# Side-chain replacements in a minibinder against a ribosomal subunit interface protein

The binder covers a face of β-strands on a ribosomal subunit interface protein from Alteromonadaceae. Valines and small polar side chains form the middle of this surface, with charged residues and a phenylalanine around them. All structures and binding outcomes described here are computer predictions, not measurements.

Target sequence: MQLKIVQFDVQISEDQVKRLNETLSMQLGRYTQIIEIVNTSFKNDIDQFGQKVIQCSVVIELLPDGSATTSNTAITIEDAFYNSISRAKRQLDRQRRGNKRQFSPTYTINK

Starting binder, 79 residues: SLKEEIKKLFQELMKDADADVMPDFLRLIYKLEKKGVFFNLFPPGYIYKGESKYSPEESEEIFKRELEKFAAEVAKRQQ

Backbone model:
């Protein structure tokens, strides 16, 4: 599992990268063998109230194929990333639960 | 410089783009890296390990062309 940051207008310090990697390990550590890359970018933005916010976009590239995509905003880089990774974890948890298509909201006895 | 031109093109693209354009852009970068085209303005953190097939200047030229095509596709989608 490898963190990649595509940097444009938001500067990320080495200490921040270390904290982002800690978040990855805590939230996605059990998926380490199926995650190739956590591809990430940050964008400066302004919310509807004029407050400066950070948008974090995350694309998790899976092995052998597939992806999970999330986006979240927060006031700080660390919070935007945490929220995005938490959502990605929930997506992966749902995918890996093996929910079956044969579960019907009613029943299928009249075929 | 070419790097600054790329930054400006990306900033203009993202200014009016729908929320899902950034993930599509990250997928573009991933696909280019699988083909040996690497572009990173500032390397904070882990970079996907792959063998570059191009010089830094060639990679920037390839990346700019692909970004222009991506921007045109985004503009058509959003009208």

In the starting design, the binder's second helix lies across the strands, placing L26 among target V6, N39, T40, S41, S57 and V59. The first helix reaches target F8, and a loop after the second helix runs beside the target's N-terminal strand. Each variant is compared with the baseline, the best design up to that point, and every replacement is in the binder.

## The second helix and the following loop

The first variant combines R27Y in the second helix with Y46E and K49H in the loop, and scores far below the starting design. Binder R27 originally lies against target V59, forms a salt bridge with E61 and hydrogen-bonds to S67, while the two loop residues only graze the target. The variant has no reliable modelled placement, so the loss cannot be traced to any one replacement.

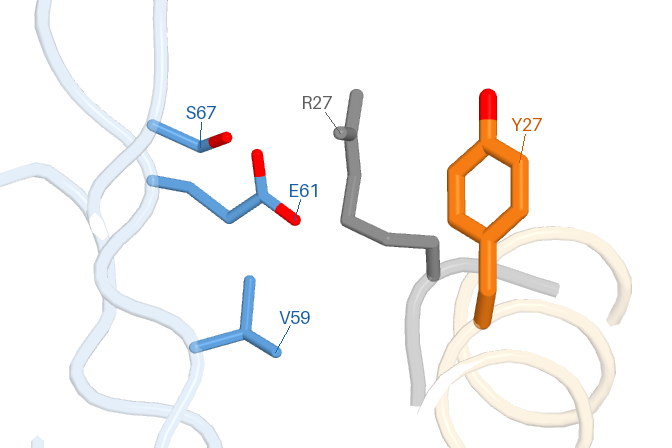
R27Y overlaid on the earlier pose near target V59, E61 and S67, with the old side chain gray, the new one orange and target residues blue. Dashes in these pictures mark polar contacts in a single prediction; the discussion ignores those that don't recur across predictions.

P23I, in the second helix, is predicted to be beneficial. The proline touches only target T69, whereas isoleucine reaches both T69 and V59, and its larger, branched side chain probably covers this patch better. Elsewhere, binder M14 gains contact with target F8 and binder K15 gains a backbone hydrogen bond to target K43, while binder M22 loses its packing against target S41. P23I joins the baseline.

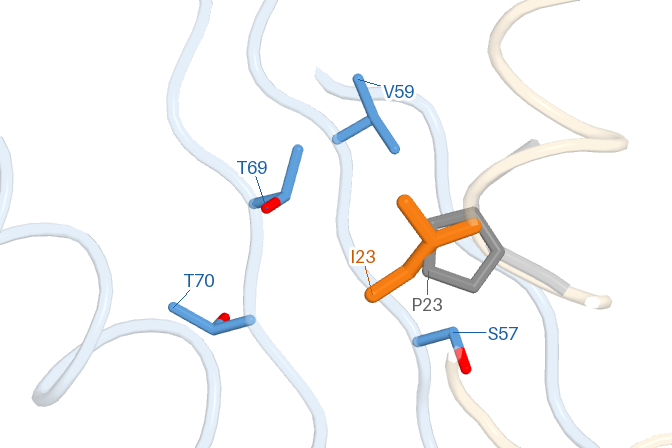
P23I beside target S57, V59, T69 and T70.

R27K scores about level with the new baseline and is not kept. Lysine preserves the contact with target V59 but gives up the salt bridge to E61 and the hydrogen bond to S67. These polar interactions appear to add little, as is common where water competes for the same groups.

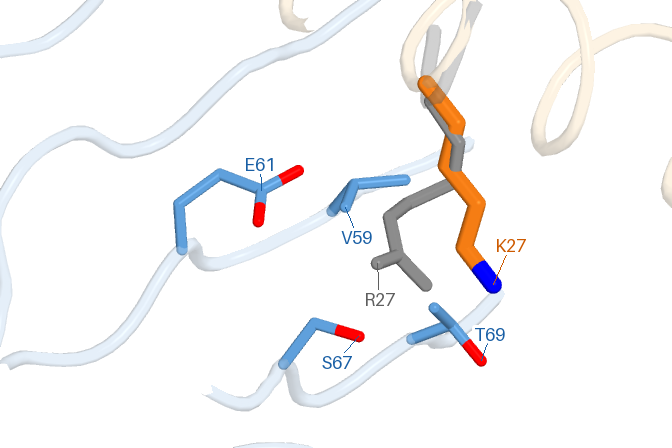
R27K with target V59, E61, S67 and T69.

In the loop, Y46N is predicted to be neutral. The tyrosine rests against target K4, while the smaller asparagine only brushes K4 and I5. The salt bridge from binder R27 to target E61 also disappears, again without evident cost. The baseline retains Y46.

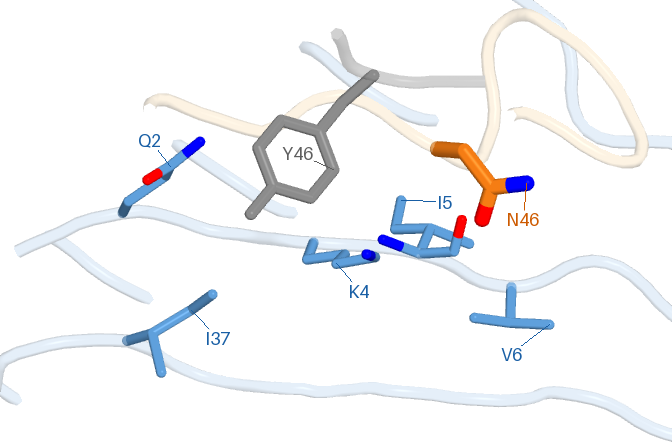
Y46N near target Q2, K4, I5, V6 and I37.

The neighbouring replacement I47N also scores about the same as the baseline. Neither residue holds a persistent target contact in this background, which may explain why a polar side chain can stand in for a hydrophobic one. It is not adopted here.

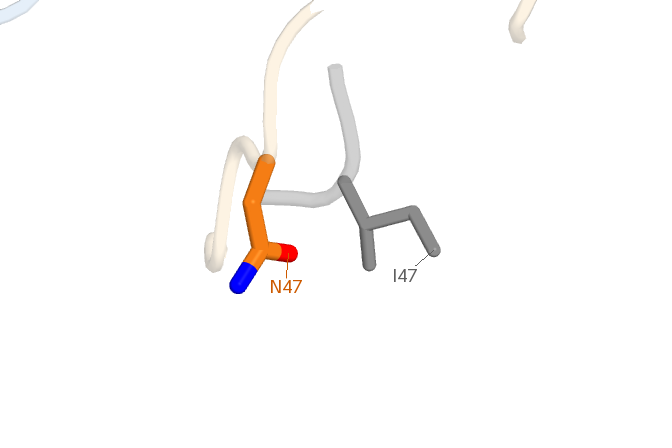
I47N, with the earlier binder overlaid on the new pose.

On its own, R27Y scores below the baseline. Tyrosine lies against target V59, S67 and T69 and keeps a hydrogen bond to S67, but no longer pairs with E61. Because lysine loses that salt bridge without penalty, its loss is an unlikely sole cause. The phenol group may fit poorly, or the missing positive charge may matter in this background, but the contacts do not settle the question.

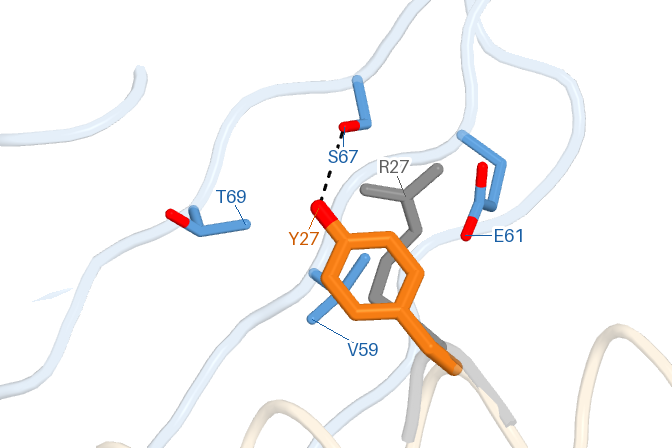
R27Y against target V59, E61, S67 and T69.

## The two helices over the strand face

Q11Y, in the first helix, is predicted to be neutral and is set aside. Both glutamine and tyrosine contact target F8. Two aromatic rings can pack favorably, but the tyrosine finds no additional partner and brings no apparent advantage.

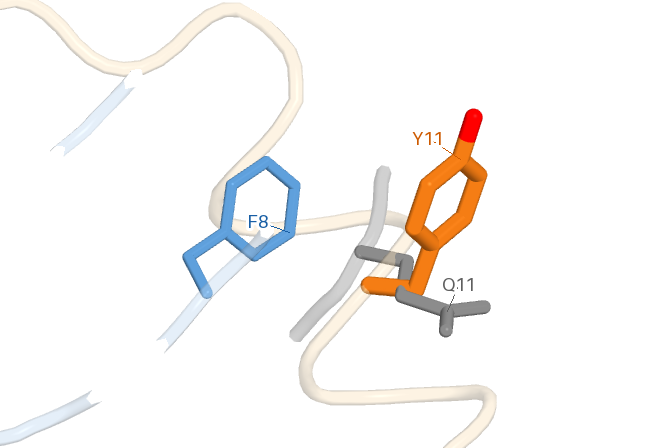
Q11Y next to target F8.

A variant carrying Q11L and M14F in the first helix and M22Q and L26T in the second scores far below the baseline. Beforehand, binder Q11 and M14 contact target F8, binder M22 makes only glancing contacts, and binder L26 occupies the middle of the strand face. No dependable arrangement is predicted afterwards. The shorter, more polar threonine plausibly underfills the leucine's site, although the other replacements may contribute.

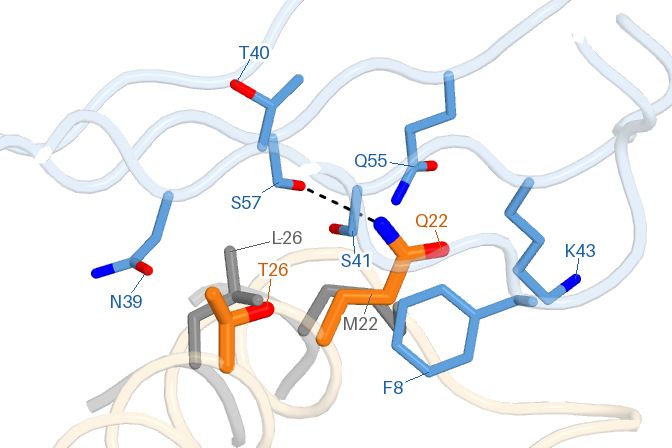
L26T and M22Q with target F8, N39, T40, S41, K43, Q55 and S57.

Together, F10M, M22Y and Y30K are predicted to be strongly deleterious. In the baseline, binder F10 meets target F8, and binder Y30 hydrogen-bonds to target E36 while lying against I37 and E61. The variant removes both rings and adds bulk at position 22. Any of these changes could be responsible, and the modelled complex is too uncertain to separate them.

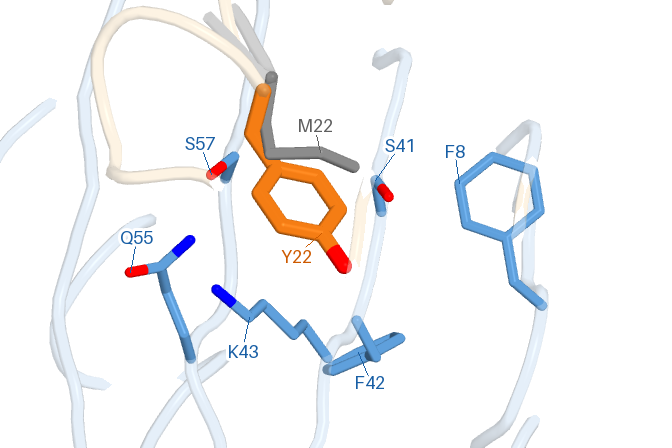
M22Y among target F8, S41, F42, K43, Q55 and S57.

The combination of M14Q, L26Y, Y30E and Y46N likewise scores far below the baseline, with no convincing placement on the target. Y46N is neutral alone, so suspicion falls on the helical positions. Glutamine offers target F8 a more polar partner, tyrosine may be too large for the leucine's site, and glutamate would bring negative charge close to target E36 and E61.

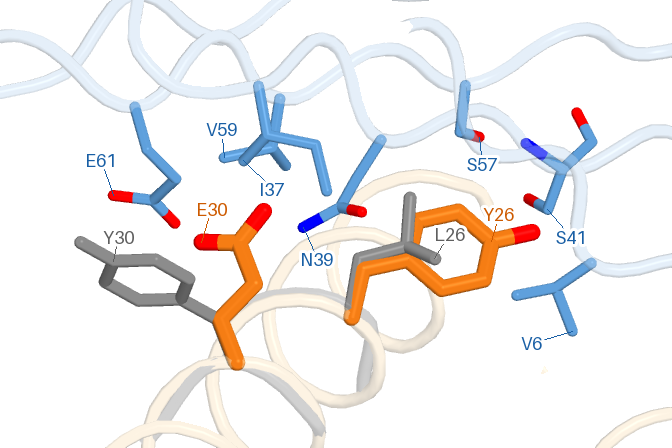
L26Y and Y30E overlaid on the earlier pose, with target V6, I37, N39, S41, S57, V59 and E61.

## The target's N-terminal strand and the patch around V59

A variant with Q11N, R27K, F42G and Y46N scores above the baseline. Binder N11 keeps the contact with target F8, and binder K27 the one with target V59. In the loop, glycine gives up the phenylalanine's packing against target Q7, while N46 now hydrogen-bonds to the backbone of target L3 and I5 and lies against K4 and I5. Binder F10 and L41 also gain contact with target V6, and binder M14 gains a backbone hydrogen bond to target K43.

Y46N alone does not form these bonds to the strand, so the flexible glycine may let the loop settle where the asparagine's amide can reach it. No variant isolates that effect, and all four replacements are carried forward.

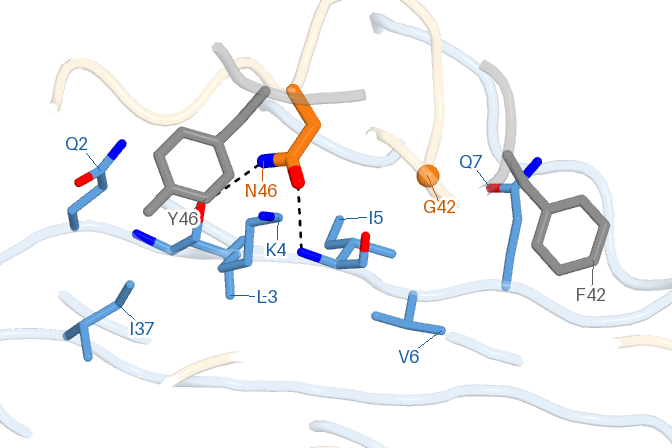
Y46N and F42G along target residues Q2 to Q7, with I37.

Adding F10A, K27F and I47N is predicted to be beneficial, and this variant becomes the baseline. Phenylalanine at position 27 covers target V59, S67 and T69, where lysine reaches only V59. Alanine at position 10 keeps target F8 but loses V6 and Q7, and position 47 retains its backbone hydrogen bond to target Q2. Binder N11 gains a hydrogen bond to target D9, and binder F25 comes against target F8.

Broader nonpolar coverage by F27 is one plausible contribution. Tyrosine, however, touches the same residues and is predicted to be deleterious, so the difference may lie in its hydroxyl or in the accompanying replacements.

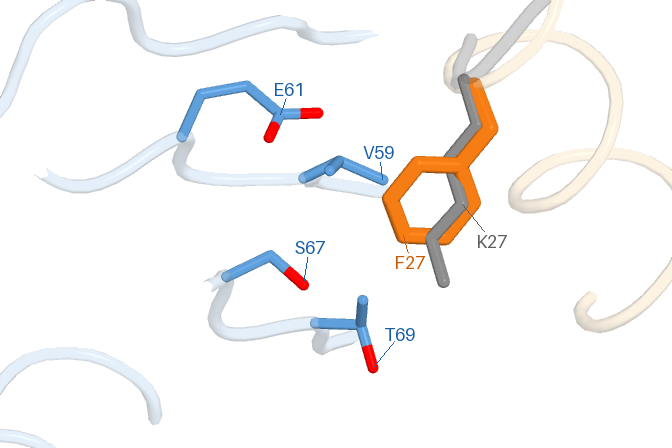
K27F with target V59, E61, S67 and T69.

## The central site and the flanking loop

A17Q, between the helices, combined with F25M, L26H and I29W in the second helix, scores far below the baseline. Position 17 keeps its backbone hydrogen bond to target K43, and position 25 its contact with target F8. Tryptophan reaches target V6 and F8, where isoleucine had only grazed K4. Histidine hydrogen-bonds to target S41 but loses the leucine's contacts with S57 and V58. Burying a polar ring at this central site may cost more than the new interactions return, though its effect is not isolated.

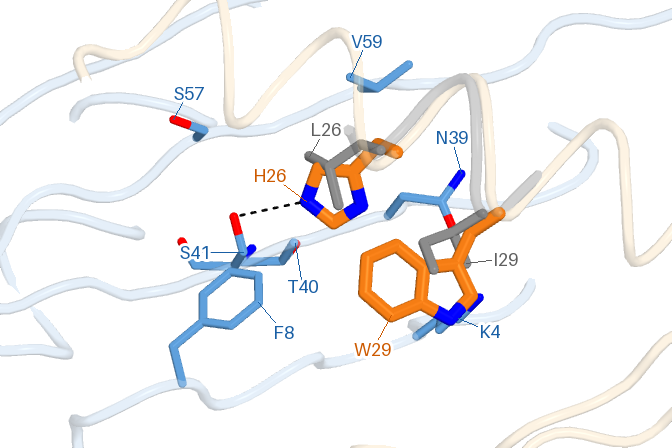
L26H and I29W with target K4, F8, N39, T40, S41, S57 and V59.

The set N11Y, N46L and N47H is predicted to be strongly deleterious. Tyrosine contacts target F8 and D9 but lacks the asparagine's hydrogen bond to D9. Leucine still touches target I5, but loses K4 and has no side-chain group that can bond to the strand's backbone. Histidine preserves the backbone link to target Q2. The lost hydrogen bonds at positions 11 and 46 are therefore a reasonable explanation.

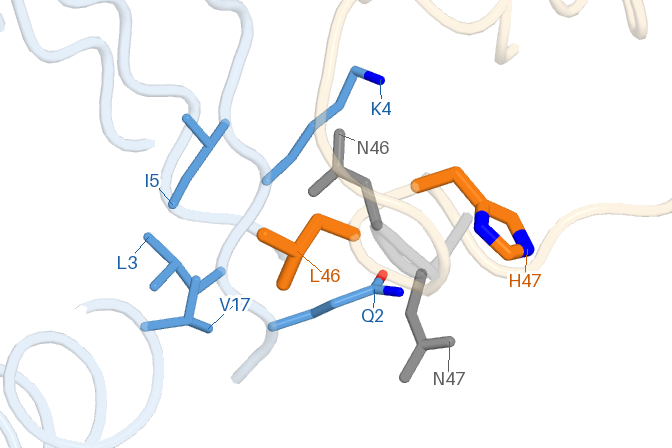
N46L and N47H near target Q2, L3, K4, I5 and V17.

The next variant pairs three returns to earlier residues, A10F, F27K and N46Y, with L41E in the loop, and scores below the baseline. Position 10 still meets target F8, but lysine at 27 retains only target V59. Tyrosine at 46 hydrogen-bonds to target K4 instead of the I5 backbone. Glutamate at 41 lies against target F8, losing the leucine's contact with V6 and its main-chain hydrogen bond with Q7.

Around target F8, binder K7 and F39 take the place of M14 and F25, with F25 shifting to target V6. Poorer loop anchoring and reduced coverage at position 27 could both contribute to the decline.

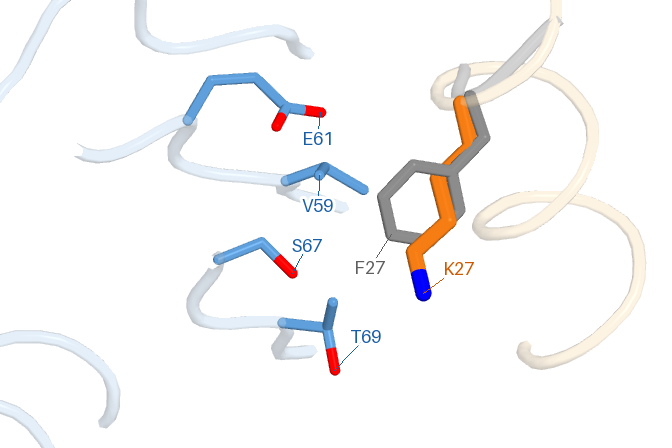
F27K beside target V59, E61, S67 and T69.

With L26F, I29M, L41V and Y48H, the design scores far below the baseline. Binder I29 and Y48 scarcely reach the target beforehand, whereas L26 fills the central site and L41 holds the loop against target V6 and Q7. The variant cannot be placed with confidence. Its replacements at 26 and 41 are both hydrophobic, which suggests that shape may matter at these positions as well as polarity.

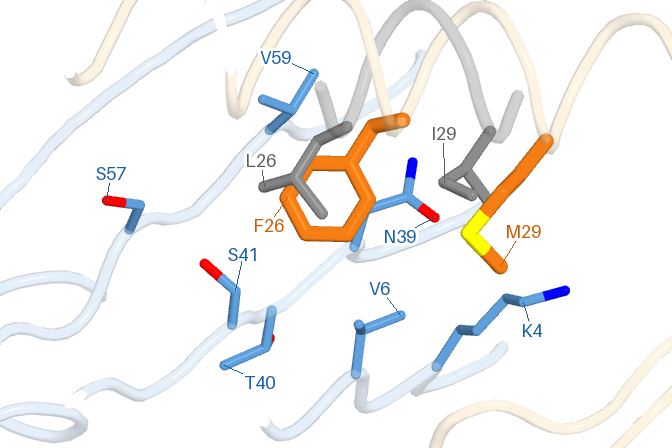
L26F and I29M with target K4, V6, N39, T40, S41, S57 and V59.

## The complete interface

The best design is the baseline established by F10A, K27F and I47N. Relative to the start it carries F10A, Q11N, P23I, R27F, F42G, Y46N and I47N. It scores far above the starting design, and its interface is predicted with confidence.

Final binder: SLKEEIKKLANELMKDADADVMIDFLFLIYKLEKKGVFFNLGPPGNNYKGESKYSPEESEEIFKRELEKFAAEVAKRQQ

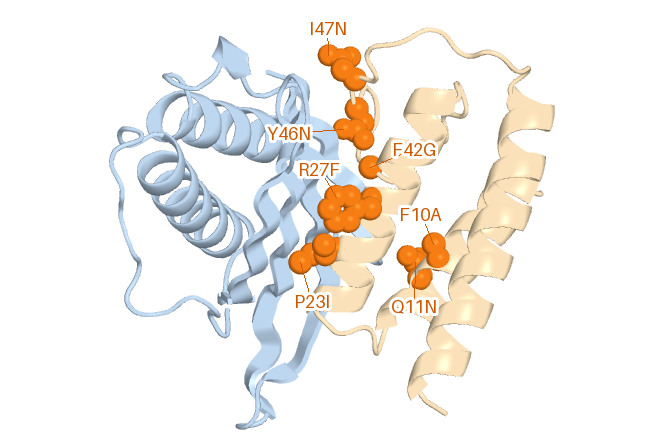
The final complex, with the target pale blue, the binder pale orange and side chains that differ from the start as orange spheres.

The predictions favor a second helix that presents well-fitted nonpolar side chains to the strand face. Binder L26 sits at the centre, while I23 and F27 cover target V59 and T69. Only P23I is predicted to be beneficial as a single replacement, so the case for F27 rests on combinations. Alongside them, binder Y30 supplies ring packing and a hydrogen bond to target E36. Binder E33 and K34 form salt bridges with target K4 and E36, respectively, although their importance is untested.

At the margins, the favored design surrounds target F8 with nonpolar binder residues A10, M14, M22 and F25, and offers backbone hydrogen bonds to target K43. Short amides suit positions 11 and 46, where they bond to target D9 and the I5 backbone. The loop scores best with N46 accompanied by L41 and G42, while position 47 binds through its backbone and appears less dependent on its side chain.

The predictions argue most consistently against disturbing binder L26 and Y30. Every variant with threonine, tyrosine, histidine or phenylalanine at 26, or a charged residue at 30, scores far below its baseline, though each carries other replacements too. They also disfavor tyrosine at 27 and combinations that remove the loop's hydrogen bonds to the backbone of the target's N-terminal strand.